Designing a minibinder against RecX

The target is the regulatory protein RecX from Methylomarinovum.

Target sequence: MRKLTARGFDAELTREVIDALRSRGWQDDARFVESFVRSRLQRGHGPLRVRFELRGKGVDDAVIEAVLAEMAPDWSEAAARACRRKFGDGPASDRNEYARRWRFLARRGFDSEQIRSVLDKP

Starting binder: NPSPEEKAQMALYQDYLANGFSPKAARKIVMIFALEFANGGEELDDDELEAFDEDLGDFADNQ

Modelled complex:
């Protein structure tokens, strides 16, 4: 309370305005995050990259995680699509190709479980 | 105080560590994302990425 009035503002009115702006900001951020996530899924980006870019834009982690939980994207399927688009169908033929595919999916922001779901299948 | 981008880089590094990537691999990936973010989100091409591939054993497979 005392910190908000250090500049001579009416503390009660100032708090009411800040609360209203915060509420609107969260709704606008959630809509932005949903659109952003949908766009990045189309580009073949993984969840670690999506979180990184949203954090870099100043979006609160609570909003990011709430929207991701609501959307529940199938990141393993997204990783599989990205892999097929880049390397075609079929498993890696040797250890060097496996490592190349791993690096590609890691650079797209997929986590290790999602990468293994794609590369370690029979 | 760190900027939103610096906070995002620190969180990304921790995310990759938590997912079993080695510290060296995590640092390389953070650098790649930071460069692409600074370039307006445009992905680096294969020639630009070649400099990051010299240590193939650095990418984690839970070692």
């Amino acid at each position: 309370m005392r910190k908000l009035t250090a500049r001579g503002f009416d503390a009660e009115l100032t708090r009411e305005v800040i609360d209203a702006l915060r509420s609107r900001g969260w709704q606008d951020d959630a809509r932005f995050v949903e659109s952003f996530v949908r766009s990045r899924l189309q580009r073949g980006h993984g969840p670690l990259r999506v979180r990184f870019e949203l954090r870099g834009k100043g979006v609160d982690d609570a909003v990011i995680e709430a929207v991701l939980a609501e959307m529940a994207p199938d990141w393993s399927e997204a990783a599989a699509r990205a892999c097929r688009r880049k390397f075609g169908d079929g498993p890696a033929s040797d250890r060097n190709e496996y490592a190349r595919r791993w690096r590609f999916l890691a650079r797209r922001g997929f986590d290790s479980e999602q990468i293994r779901s794609v590369l370690d299948k029979p | 105080n760190p900027s939103p981008e610096e906070k995002a880089q620190m969180a990304l590094y921790q995310d990759y560590l938590a997912n079993g990537f080695s510290p060296k691999a995590a640092r390389k990936i953070v650098m790649i994302f930071a460069l692409e973010f600074a370039n307006g989100g445009e992905e680096l091409d294969d020639d630009e990425l070649e400099a990051f591939d010299e240590d193939l054993g650095d990418f984690a497979d839970n070692q």

All structures and binding changes here are computed predictions, and none was confirmed by measurement.

1. What verdict describes the predicted binding consequence of p.Asn19Ser? None. In the binder's first helix, Asn19 rests against target Asp111 and hydrogen-bonds through its backbone to target Ser112. Serine keeps both contacts and adds hydrogen bonds to Ser112, to no evident benefit. The starting design remains the parent.

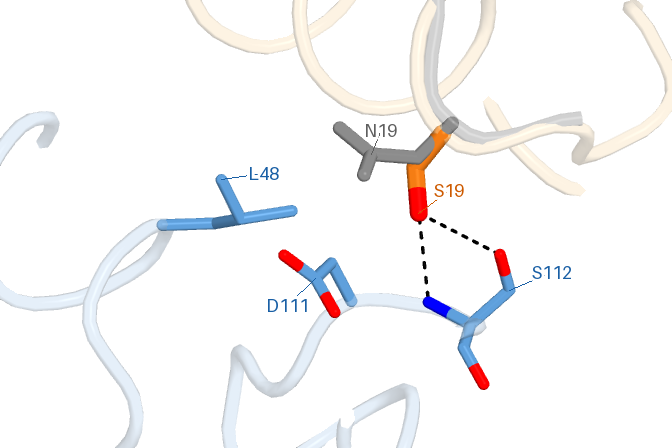
Binder replacement p.Asn19Ser near target Asp111 and Ser112, with the old side chain gray, the new one orange and target residues blue. Here and below, any dashes link polar atoms that lie close in one sampled model; the text follows the consensus of the predictions, so the two can differ.

2. Is p.Leu12Phe positive, negative or null for predicted affinity? Strongly negative. Leu12, also in the first helix, nestles against target Leu48 and Phe52. With phenylalanine, the binder cannot be placed reliably, perhaps because the rigid ring is too bulky for this hydrophobic patch. Leucine stays.

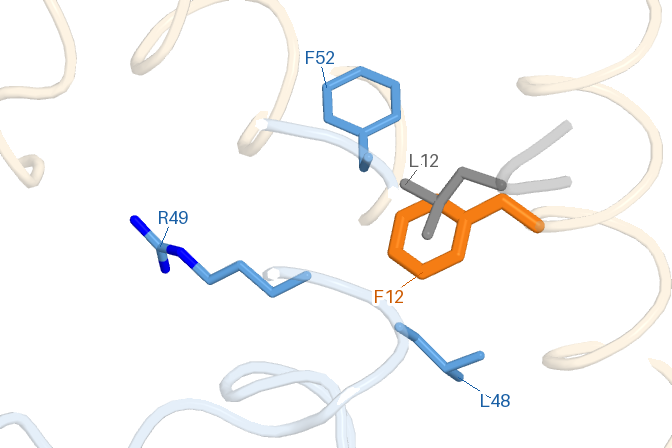
Binder replacement p.Leu12Phe beside target Leu48, Arg49 and Phe52.

3. Is binding lost with p.Asn19Ile? No, it is predicted to be preserved. Isoleucine still touches target Asp111 but gives up the backbone hydrogen bond to Ser112, suggesting that this bond is dispensable. The parent is unchanged.

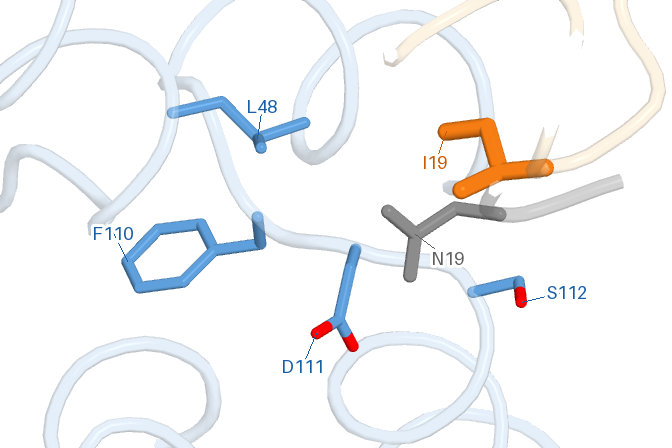
Binder replacement p.Asn19Ile near target Phe110, Asp111 and Ser112.

4. Does pairing p.Asp15Val with p.Phe21Leu help or harm? It harms predicted binding severely. In the parent's first helix, Asp15 touches target Leu48 and forms a salt bridge with Arg55, while the binder's loop residue Phe21 leans on target Ala106. The variant, which is dropped, has no dependable binding position. Valine cannot form that bridge, but losing the aromatic ring could matter too.

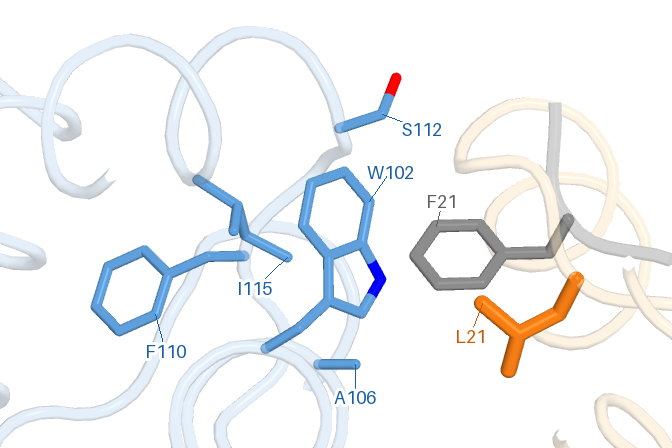
Binder replacement p.Phe21Leu near target Trp102, Ala106 and Phe110, with the variant overlaid on the parent's pose.

5. What is the expected effect of p.Phe59Gln on binding? None. Phe59, in the binder's tail, lies against target Trp102 and Arg103, whereas glutamine finds no lasting partner. The aromatic contact seems to contribute little, and the parent stands.

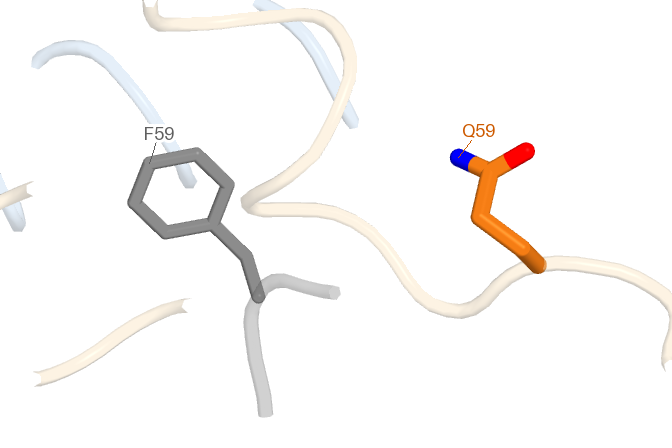
Binder replacement p.Phe59Gln, with the parent overlaid on the variant's pose and no target residue near enough to draw.

6. How does p.Asp61Arg rate for predicted affinity? Null, most likely. The binder's Asp61 has no steady partner, and arginine only grazes target Arg95. This part of the tail is probably too loosely engaged for a charge reversal to matter. Aspartate stays.

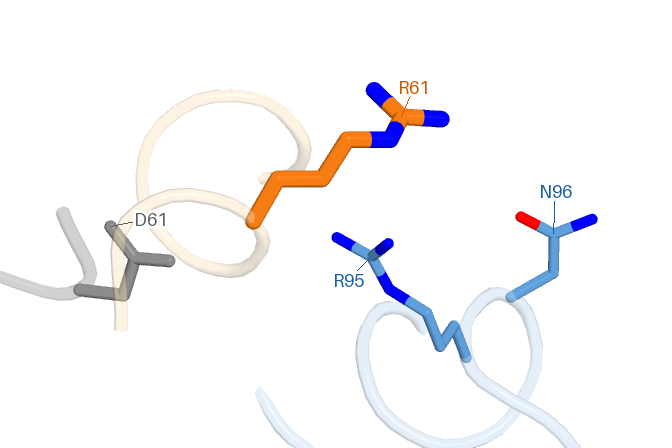
Binder replacement p.Asp61Arg near target Arg95 and Asn96, with the parent overlaid on the variant's pose.

7. Is binding lost with p.Gln9His plus p.Asn19Thr? Yes, predicted binding declines. In the first helix, histidine touches target Phe52 as glutamine did, and threonine keeps the contacts with target Asp111 and Ser112. Binder Phe37 loses touch with target Gly56, but the contacts do not show which replacement is responsible. Neither is kept.

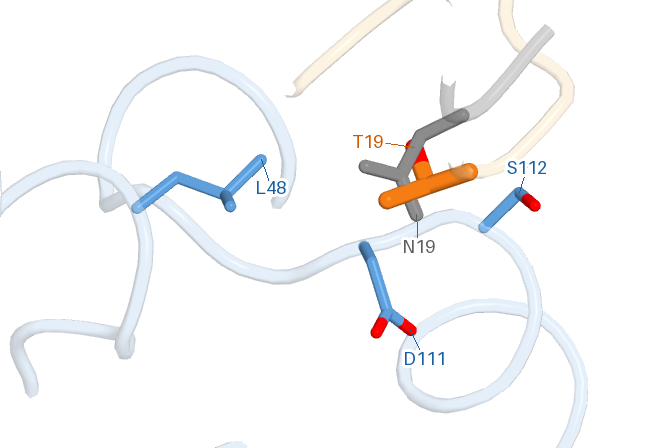
Binder replacement p.Asn19Thr near target Leu48, Asp111 and Ser112.

8. Plainly, does p.Phe33Met help or harm? It helps predicted binding. Phe33, in the binder's second helix, reaches target Arg49, Phe52, Arg107 and Gly109, while methionine touches only the first two. A flexible hydrophobic chain may fit here with less strain than a ring, so fewer contacts need not mean a poorer fit. This variant becomes the parent.

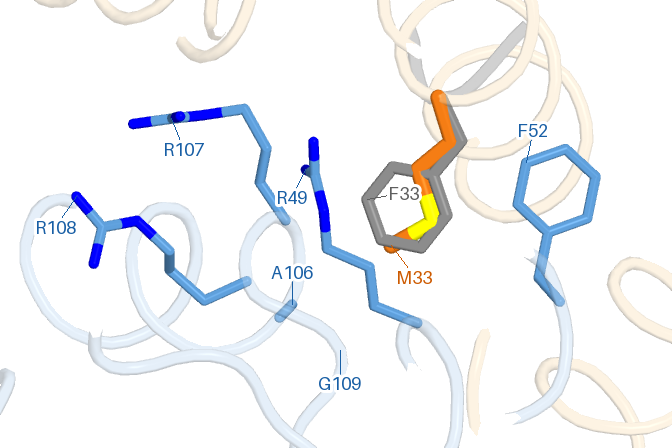
Binder replacement p.Phe33Met among target Arg49, Phe52, Arg107 and Gly109.

9. Which word sums up the predicted effect of p.Asn19Asp with p.Gly57Asn? Improvement. Binder Asp19 hydrogen-bonds to the backbone and side chain of target Ser112, though it sits near the like-charged Asp111. In the tail, where glycine had no stable contact, Asn57 hydrogen-bonds to target Arg103. Either could help, although similar bonds from Ser19 brought no gain. Both enter the parent.

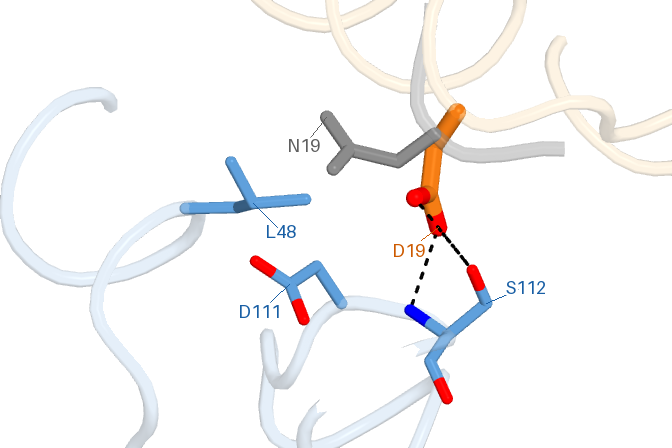
Binder replacement p.Asn19Asp near target Asp111 and Ser112.

10. Is p.Ala8Arg with p.Leu56Val positive, negative or null? Negative for affinity, by prediction. In the first helix, arginine keeps alanine's contacts with target Phe52 and Arg55, adding Gly56 and a hydrogen bond to the Phe52 backbone. In the tail, valine loses leucine's hold on target Arg103 and Arg107. That loss, or placing a positive charge beside Arg55, may outweigh the additions. The pair is discarded.

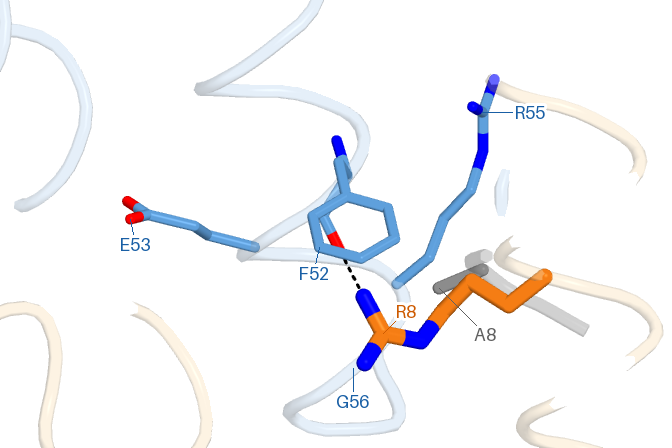
Binder replacement p.Ala8Arg beside target Phe52, Arg55 and Gly56.

11. Is binding lost with p.Phe37Leu and p.Asp53Glu? Yes, it is expected to weaken. Phe37, in the second helix, covers target Phe52, Glu53, Gly56 and Lys57, but the smaller leucine reaches only the first two. The binder's loop residue Asp53 forms a salt bridge with target Arg107 that glutamate fails to keep. Either loss could account for the decline, and neither replacement is retained.

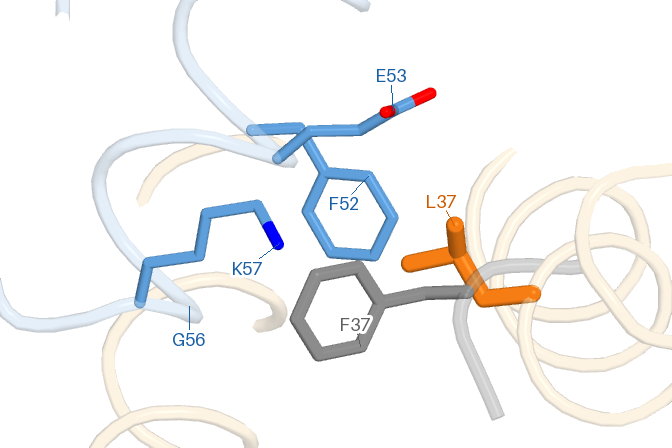
Binder replacement p.Phe37Leu facing target Phe52, Glu53, Gly56 and Lys57.

12. Does p.Leu56Phe help or harm predicted binding? Neither, really. In the binder's tail, leucine lies against target Arg103 and Arg107, and phenylalanine keeps only Arg103. The position apparently accepts a larger hydrophobic group without profiting from it. Leucine stays.

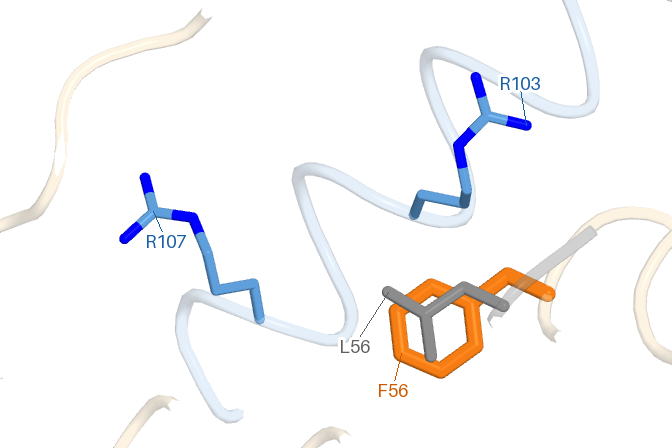
Binder replacement p.Leu56Phe near target Arg103 and Arg107.

13. What word fits the predicted consequence of p.Glu5Thr with p.Phe37Trp? Decline, and a steep one. Threonine loses the faint contact that Glu5, in the first helix, made with target Gly56. Tryptophan touches the same target residues as Phe37. Its larger ring may fit poorly, but the contacts do not explain the drop. The parent holds.

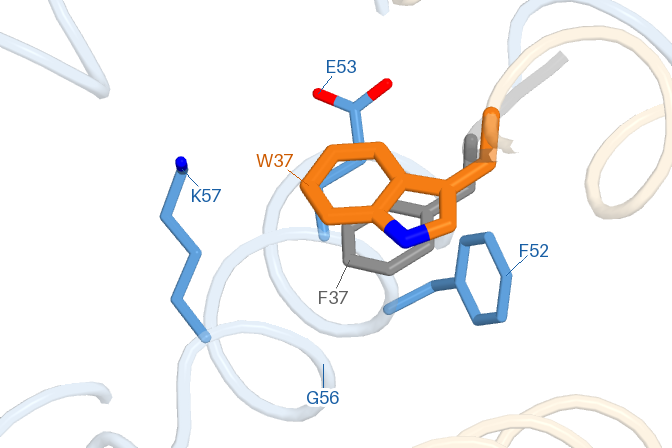
Binder replacement p.Phe37Trp facing target Phe52, Glu53, Gly56 and Lys57.

14. How do p.Gln9Val and p.Phe59Val together rate for predicted affinity? Negative, most likely. Binder Val9 still meets target Phe52, and Val59 still meets target Trp102, so the contacts offer no explanation. Since position 59 tolerated glutamine earlier, suspicion leans toward position 9, where valine is a poorer helix former. Both are set aside.

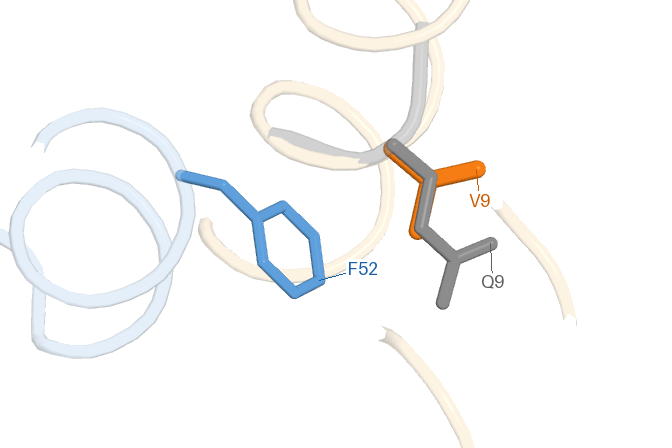
Binder replacement p.Gln9Val beside target Phe52.

15. Is binding lost with p.Asp19Ser plus p.Met33Phe? Yes, predicted binding falls sharply. Binder Ser19 still hydrogen-bonds to target Ser112 and removes the like-charge pairing with Asp111, while Phe33 regains target Arg107 and Gly109. The decline fits the earlier preference for methionine, though losing aspartate may contribute. Asp19 and Met33 stay.

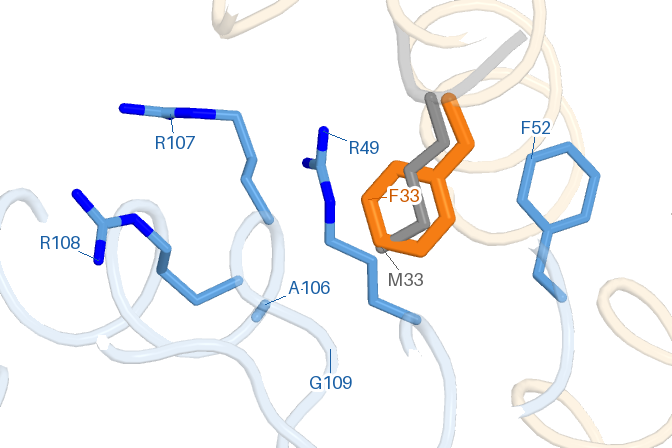
Binder replacement p.Met33Phe among target Arg49, Phe52, Arg107 and Gly109.

16. Do p.Asp15Glu and p.Glu43Asp together help or harm? They help, according to the prediction. Binder Glu15 keeps its contact with target Leu48 and its salt bridge to Arg55. In the loop after the second helix, Asp43 preserves the hydrogen bond to target His45 and the bridge to Arg108, and adds a bridge to Arg49. Binder Asp46 trades its bridge to target Lys86 for Arg107 and Arg108, and also meets Phe104. Better placement of acids among these arginines plausibly explains the gain, though neither replacement was tried alone. Both are kept.

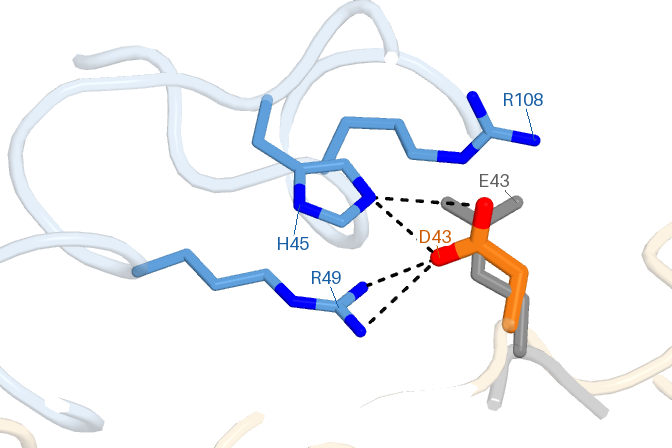
Binder replacement p.Glu43Asp among target His45, Arg49 and Arg108.

This last variant is the best overall, with a confidently modelled interface and much better predicted binding than the start. It carries p.Asp15Glu, p.Asn19Asp, p.Phe33Met, p.Glu43Asp and p.Gly57Asn.

Final binder: NPSPEEKAQMALYQEYLADGFSPKAARKIVMIMALEFANGGEDLDDDELEAFDEDLNDFADNQ

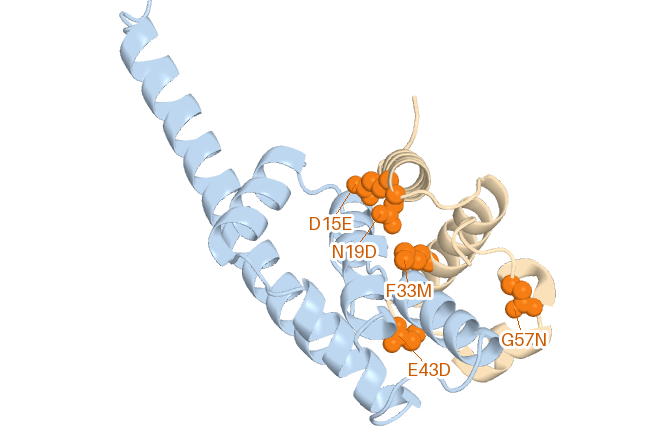
The final complex, with the target pale blue, the binder pale orange and side chains that differ from the start as orange spheres.

The predictions favor a closely fitted hydrophobic patch over target Leu48 and Phe52: leucine at binder position 12, flexible methionine at 33 and phenylalanine at 37, flanked by Ala8 and Gln9. They also favor acids facing the target's basic residues. Binder Glu15 pairs with Arg55, Glu36 and Asp43 with Arg49, Asp43 and Asp46 with Arg108, Asp47 with Lys86 and Arg100, and Glu50 with Arg103 and Arg107, although several of these acids were never varied. Position 19 is fairly tolerant, with aspartate in the best design, and tail positions 59 and 61 seem to matter little.

The clearest things to avoid are phenylalanine at binder positions 12 and 33. Variants that resized Phe37, replaced Gln9, put arginine at 8 or removed the acid at 15 also had weaker predicted binding, but each carried a second replacement, so those warnings are less certain.